# Side-chain substitutions in a minibinder against YunG

A tryptophan in a surface loop marked the binding site on the bacterial protein YunG, with a valine and a glutamate just beyond it and a lysine on a nearby helix. An 84-residue helical minibinder was varied against this site, each variant being built on the best design so far. All structures and effects on binding were computed, so they are plausible estimates rather than measurements.

Target sequence: MPGTVPEFGERLSKAWSSDTSSKWSVERPALGQCSVSALVVQDVFGGELLKTRVGDDWHFYNQIDGRRFDLTAEQFEGAVSYDDLPASREDAFSDTSPEQYKALRAALEL

Starting binder: SNQQMAAKLEGMNREQRRAEFRRRVNRQAQAAQRAIRAGSGATLEDFLADLERAMAPFLGYPELAAEYPRYREVFRRFVERLLN

Folding the sequences together gives this model.
């Protein structure tokens, strides 16, 4: 049993490393983690991928049982404006290498 | 080694030393993460002692010494979460 999405978010935050994002640091562990994290959350909980615009970049997150979950929101300094646009796994993989995806799954023992 | 790092820092300018300082903190944080995942019995105090040893070569540079307490606290919180 994977537990709740927020509980998985705690496991996720402990799993982030420089292997899952080139922007990782101890000060900002969530930076650059949104696409890889959204993919793995979908692997575990199903549901849909969503995206919104943050600056010049796409930000990826999840919709599960009709509820929005943004488990990498801490990477942003201010509030995010959530457009809840449909996203595909292909969209998310444009920002996530296969190596980063595999690394995150391995760190979570998936 | 700390000797190798001290020699390396002497060959750097201020901006390069600051970048190396941040890289070293991040490497220590990742090393702690890997050790904890591998079932280390080390305590928070042990990981903080490791950080202190790794960062010693940087503390001879006043600007870095002044910033070190902030990075030590960021590191402490990170490791504390992993041990929790």
């Amino acid at each position: 049993m994977p537990g709740t999405v927020p509980e998985f978010g705690e496991r996720l935050s402990k799993a982030w490393s420089s292997d899952t994002s080139s922007k990782w640091s101890v000060e900002r562990p969530a930076l650059g983690q949104c696409s890889v994290s959204a993919l793995v959350v979908q692997d575990v909980f199903g549901g849909e991928l969503l995206k919104t615009r943050v600056g010049d970049d796409w930000h990826f997150y999840n919709q599960i049982d009709g509820r929005r979950f943004d488990l990498t929101a801490e990477q942003f300094e201010g509030a995010v404006s959530y457009d809840d646009l449909p996203a595909s796994r292909e969209d998310a993989f444009s920002d996530t290498s296969p190596e980063q995806y595999k690394a995150l799954r391995a760190a979570l023992e998936l | 080694s700390n000797q190798q790092m001290a020699a390396k820092l002497e060959g750097m300018n201020r901006e390069q030393r600051r970048a190396e300082f941040r890289r070293r903190v991040n490497r220590q944080a990742q090393a702690a993460q890997r050790a904890i995942r591998a079932g280390s019995g080390a305590t928070l105090e042990d990981f903080l002692a490791d950080l202190e040893r790794a960062m010693a070569p940087f503390l001879g540079y006043p600007e870095l010494a002044a910033e070190y307490p902030r990075y030590r606290e960021v590191f402490r919180r990170f490791v504390e979460r992993l041990l929790n």

In the starting model, binder helix 2 lay against target Trp24, Ser25 and Val26 and formed hydrogen bonds to the target backbone. Binder helix 4 ran from target Glu27, across Val26 and Trp24, to Ser13 and Lys14.

## Helices 1 and 2

Relative to the starting design, A7K did not appreciably alter the predicted association with the target. Neither alanine nor lysine made a lasting contact from this position in binder helix 1, and the substitution was not kept.

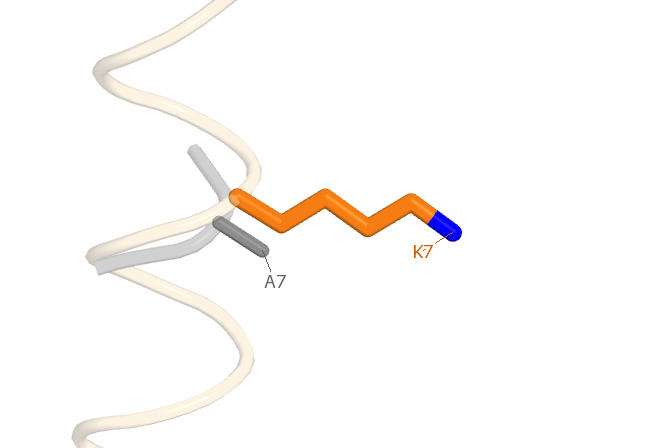
A7K, with the old side chain in gray and the new one in orange; target residues, blue in the close-ups, were too distant to be drawn. Dashes in these pictures mark polar contacts in a single prediction; a bond that most other predictions lack is treated as absent in the text.

For Q30Y, the prediction was again no real difference. Binder Gln30 had hydrogen-bonded to target Ser18 and rested on Trp24, whereas tyrosine lay against target Ser17 and Asp19 and hydrogen-bonded to the latter. Binder Asn26 also lost touch with target Trp24. Gains and losses may have cancelled, and glutamine stayed.

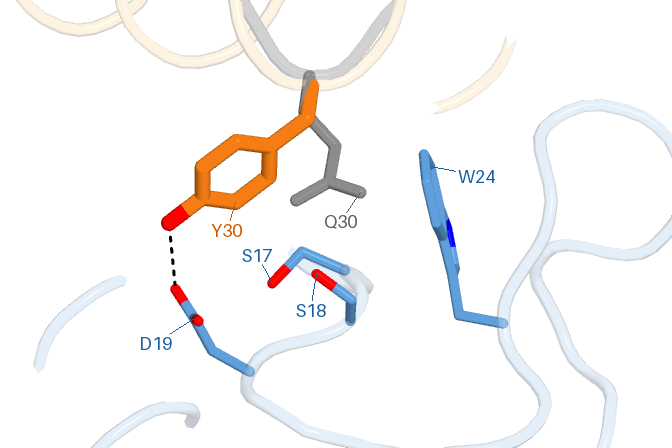
Q30Y beside target Ser17, Ser18, Asp19 and Trp24.

## The end of helix 4 and its neighbors

With R81S/L82M, the binder was expected to bind less tightly, and the pair was dropped. Binder Arg81 had hydrogen-bonded to target Ser13, while the shorter serine only grazed target Lys14. Methionine preserved the leucine's packing against that lysine. The lost hydrogen bond was a possible cause, although the substitutions were not tested separately.

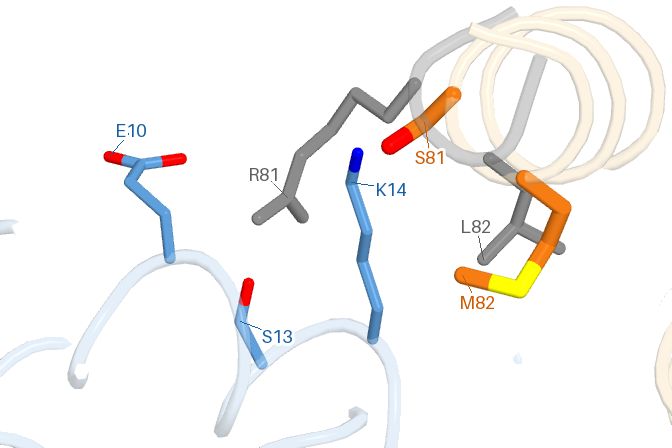
R81S/L82M with target Glu10, Ser13 and Lys14.

Compared with the starting design, L82E greatly weakened the predicted association and was discarded. Binder Leu82 had rested against target Lys14, but the variant could not be placed reliably on the target. Although glutamate might seem a natural partner for lysine, much of a lysine side chain is hydrocarbon, and here it probably favored a nonpolar neighbor.

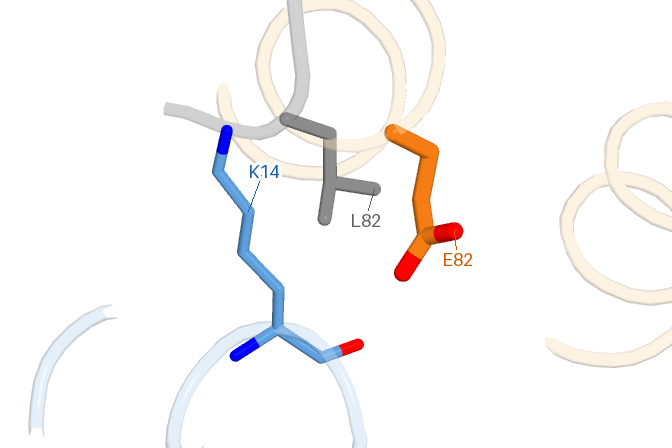
L82E next to target Lys14.

For R37E/F78M, the predicted outcome was far worse, and neither substitution was kept. Binder Arg37 had contacted target Ala107, and binder Phe78 had covered target Trp24 and Val26; the variant had no dependable binding orientation. Replacing a flat ring with a flexible chain, reversing the charge, or both could have been responsible.

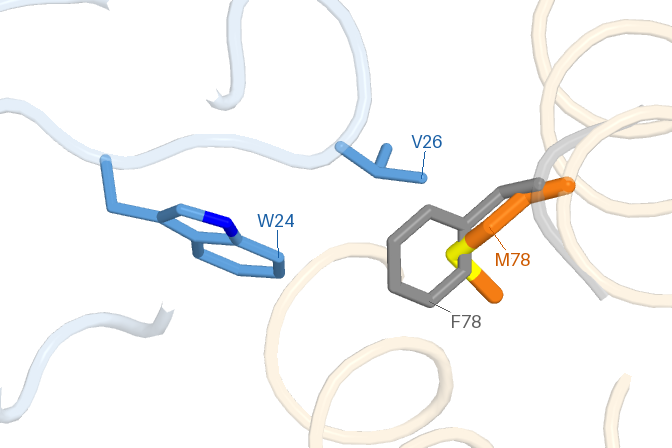
F78M, laid onto the earlier design's pose, with target Trp24 and Val26.

## Around target Val26 and Glu27

With Y71H, the binder was expected to bind about as tightly as before. Binder Tyr71 had both packed against and hydrogen-bonded to target Glu27, which histidine scarcely reached. This suggested that those contacts contributed little, perhaps because binder Arg70 already paired with the glutamate. Tyrosine remained.

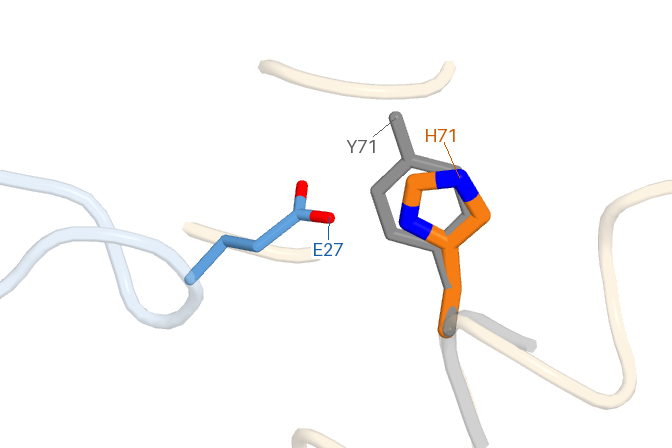
Y71H beside target Glu27.

Relative to the starting design, V25I/A56E/Y71W left the modelled association essentially unchanged and was not adopted. Binder Trp71 lay against target Glu27 without the tyrosine's hydrogen bond. Binder position 25 only brushed target Val26 with either side chain, and position 56, in helix 3, made no persistent contact.

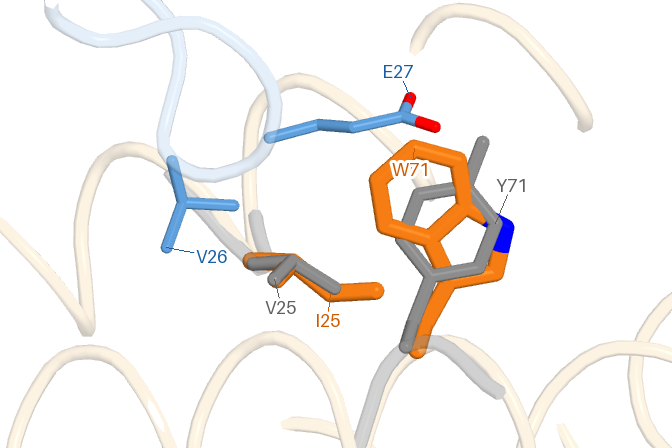
Y71W and V25I with target Val26 and Glu27.

For A19E/V74I, the prediction was better binding, and this variant became the best design so far. Binder Ile74 touched target Val26 and Glu27, as valine had, while binder position 19 had no steady contact before or after. A slightly larger hydrophobic side chain or an altered surface charge might have helped, but the contacts did not explain the gain.

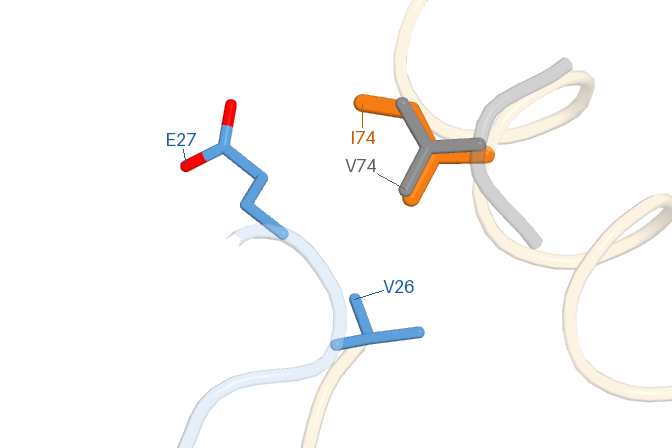
V74I against target Val26 and Glu27.

## Around target Trp16 and Trp24

With Q33I/R70E/R81I, the binder was expected to bind less tightly, and the set was rejected. Binder Gln33 had hydrogen-bonded to the backbone of target Lys14 and Trp16; isoleucine, having no polar group, packed against target Ser17 and Trp24 instead. Reversing the charge at binder position 70 removed the salt bridge to target Glu27.

Binder Arg81, which in the best design so far paired with target Glu10 and hydrogen-bonded to Ser13, gave way to an isoleucine resting on target Lys14. Binder Asn26 and Gln30 both lost their packing on target Trp24, though Gln30 gained a hydrogen bond to target Asp19. The loss of polar pairings probably mattered, but no single substitution could be blamed.

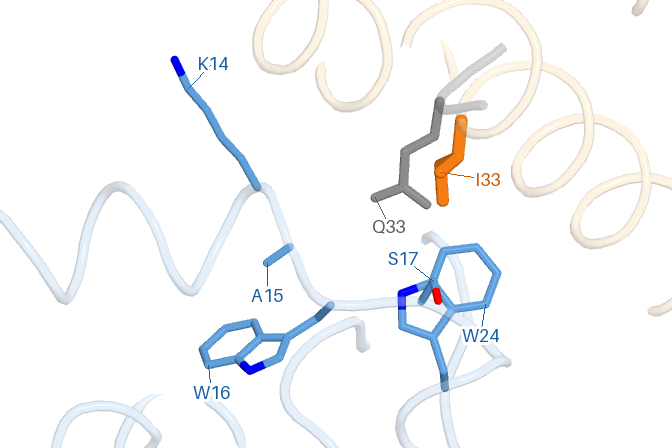
Q33I among target Lys14, Ala15, Trp16, Ser17 and Trp24.

Relative to the best design so far, F78Y strengthened the predicted association and was carried forward. Tyrosine covered target Trp24 and Val26 just as phenylalanine had. Elsewhere, binder Arg37 exchanged hydrogen bonds to the backbone of target Lys14 and Ala15 for packing against Ala107. The added hydroxyl may have suited a partly exposed edge of the hydrophobic patch, although it showed no hydrogen bond to the target.

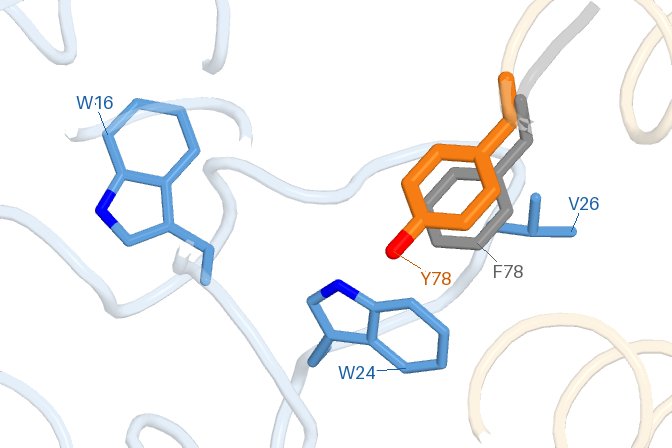
F78Y with target Trp16, Trp24 and Val26.

For Q33Y/F75I/R81W, predicted binding was far worse, and the variant was set aside. Binder Tyr33 hydrogen-bonded to the backbone of target Ala15 and touched Ser17, replacing the glutamine's bonds to target Lys14 and Trp16. Binder Ile75 packed against target Val26, which phenylalanine had only skimmed. Binder Trp81 lay on target Ser13 and Lys14, hydrogen-bonded to Glu10 and made a backbone hydrogen bond with Lys14, but lacked the arginine's bond to Ser13.

Target Trp24 gained contact with binder Ala29 while losing binder Asn26 and Gln30. Binder Gln30 bonded to target Asp19, and binder Ile74 parted from target Glu27. The bulky rings may have shifted the helices at a cost that the new contacts could not repay.

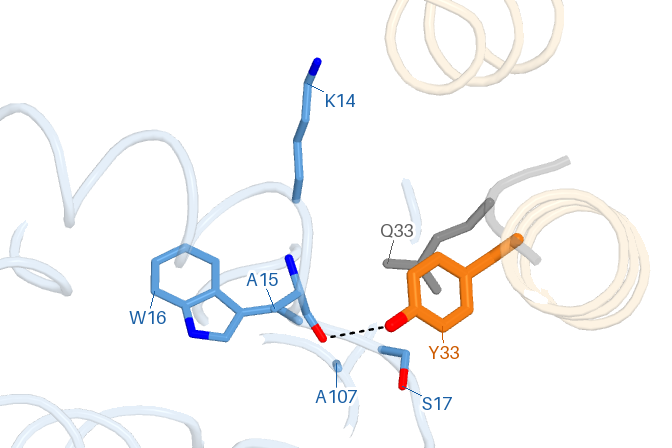
Q33Y near target Lys14, Ala15, Trp16, Ser17 and Ala107.

## The target loop from Trp24 to Pro29

With Q28I/Y71W/E80A, the binder was expected to bind more tightly, and all three substitutions were kept. Binder Trp71 traded the tyrosine's hydrogen bond to target Glu27 for packing across Val26 and Glu27. Binder Tyr78 now also reached target Pro29, and binder Arg81 formed a salt bridge with target Glu74.

Binder positions 28 and 80 made no stable target contact in either form, though removing Glu80 could have freed the adjacent arginine. Broader coverage of the loop was another plausible benefit. However, Y71W had also appeared in a neutral variant, so it could not be credited alone.

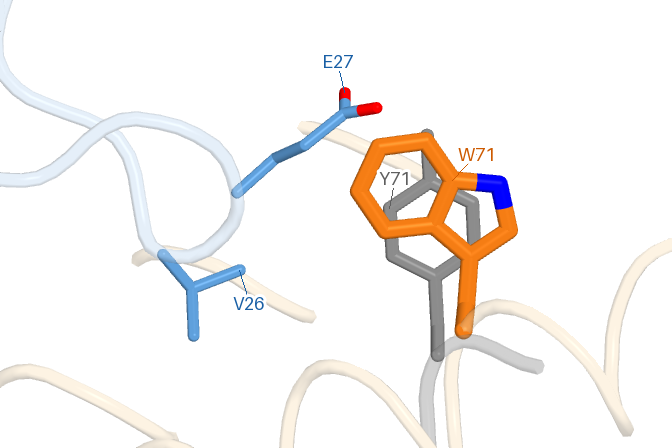
Y71W against target Val26 and Glu27.

Compared with this new best design, N26Y sharply weakened the computed association and was discarded. Binder Asn26 had fitted against target Trp24 and Ser25 while hydrogen-bonding to the backbone of Val26. Tyrosine touched the whole stretch from target Trp24 to Glu27 and hydrogen-bonded to Glu27, but gave up the backbone bond. Binder Arg70 also lost its salt bridge to target Glu27, and binder Trp71 came off target Val26. A compact amide apparently suited this space better than a large ring.

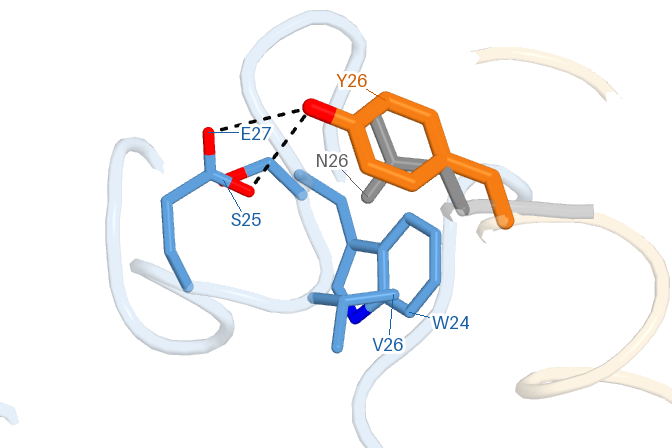
N26Y alongside target Trp24, Ser25, Val26 and Glu27.

## The polar face of helix 2

For Q30R/R34N, no clear difference was predicted, and the pair was not retained. Binder Arg30 kept the glutamine's contact with target Trp24 and replaced its hydrogen bond to Ser18 with packing and a hydrogen bond at Ser17, plus a salt bridge to Asp19. Binder position 34 remained without a steady partner, while binder Arg37 gained a bond to the backbone of target Ala15. The new polar contacts may have done little more than replace interactions with water.

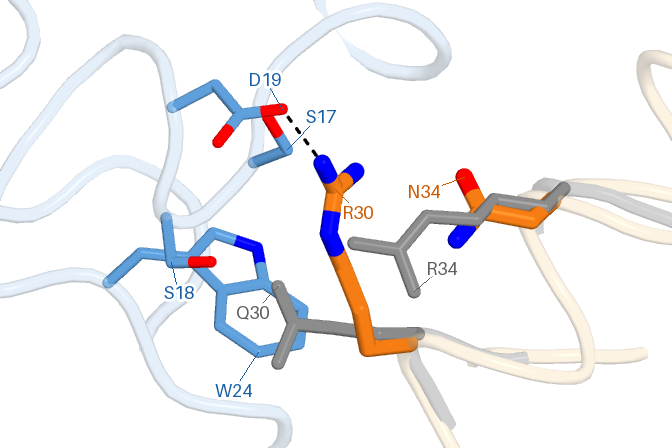
Q30R/R34N with target Ser17, Ser18, Asp19 and Trp24.

With N26F/Q33H, the binder was expected to bind much less tightly, and both amides stayed. Binder Phe26 covered target Trp24, Ser25 and Val26 but could not supply the asparagine's hydrogen bond. Binder His33 kept the bond to the backbone of target Lys14 and lost that to Trp16.

Binder Arg22 replaced Arg70 as the salt-bridge partner of target Glu27, binder Trp71 lost target Val26, and binder Arg81 lost its bond to target Ser13. The resemblance to N26Y suggested that a ring fitted poorly at binder position 26, although the histidine may also have contributed.

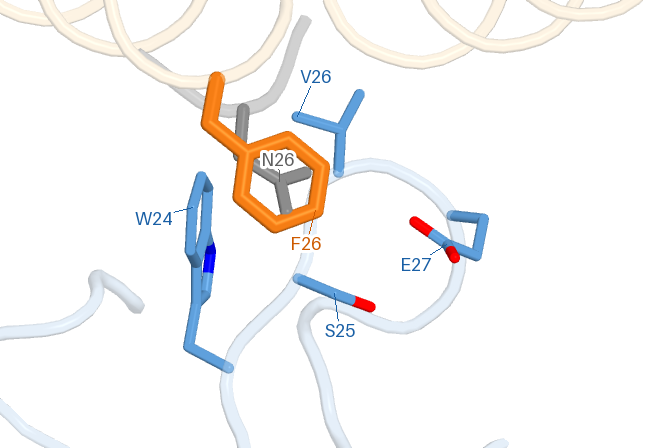
N26F beside target Trp24, Ser25, Val26 and Glu27.

## The hydrophobic face of helix 4

Relative to the best design so far, W71Y/Y78F weakened the predicted association, so this return to the starting residues was not adopted. Binder Tyr71 regained its hydrogen bond to target Glu27 but lacked the tryptophan's packing on Val26 and Glu27. Binder Phe78 still covered target Trp24 and Val26 but no longer reached Pro29. Binder Arg81 switched from target Glu74 to Glu10, and binder Arg37 bonded to the backbone of target Ala15. Reduced coverage of the loop was a likely cause, and the result agreed with the earlier gain from F78Y alone.

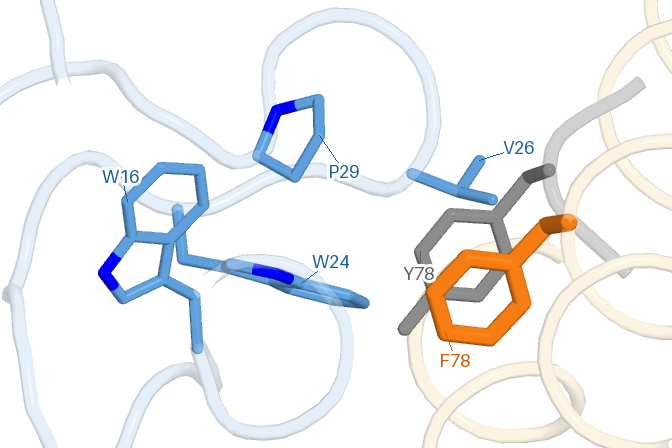
Y78F with target Trp16, Trp24, Val26 and Pro29.

For I74V, the prediction was essentially no change, and isoleucine was left in place. Both side chains sat against target Val26 and Glu27. The extra carbon therefore seemed dispensable in this background, which cautioned against attributing the gain from A19E/V74I to isoleucine alone.

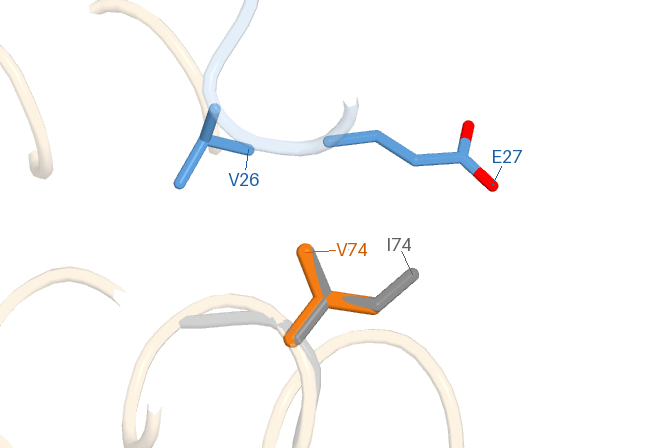
I74V next to target Val26 and Glu27.

## The complete interface

The best design overall carried A19E/Q28I/Y71W/V74I/F78Y/E80A. It was predicted to bind far better than the starting design, and its interface was modelled with confidence.

Final binder: SNQQMAAKLEGMNREQRREEFRRRVNRIAQAAQRAIRAGSGATLEDFLADLERAMAPFLGYPELAAEYPRWREIFRRYVARLLN

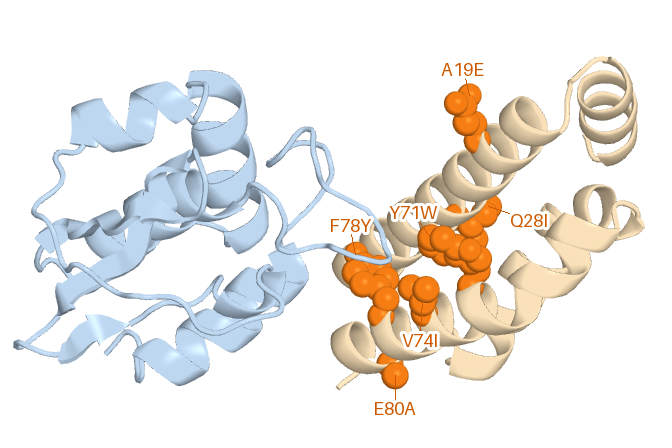
The final complex, with the target in pale blue, the binder in pale orange and the side chains that differ from the start as orange spheres.

The predictions favored a binder that covered the target loop from Trp24 to Pro29 with aromatic and aliphatic side chains. On the binder, Tyr78 had the clearest support, Trp71 was favored only alongside other substitutions, and position 74 accepted valine or isoleucine. At the end of helix 4, the favored design kept nonpolar Leu82 against target Lys14. It also paired binder Arg70 and Arg81 with target glutamates, although neither arginine was tested alone.

On binder helix 2, the predictions favored amides that hydrogen-bonded to the target backbone: Asn26 and, on evidence from combined substitutions, Gln33. Binder position 30 was more tolerant. The changes to avoid were aromatic rings at position 26, glutamate at position 82, the R37E/F78M pair, and combinations that gave up Gln33 or Arg81, even when the replacements made new contacts.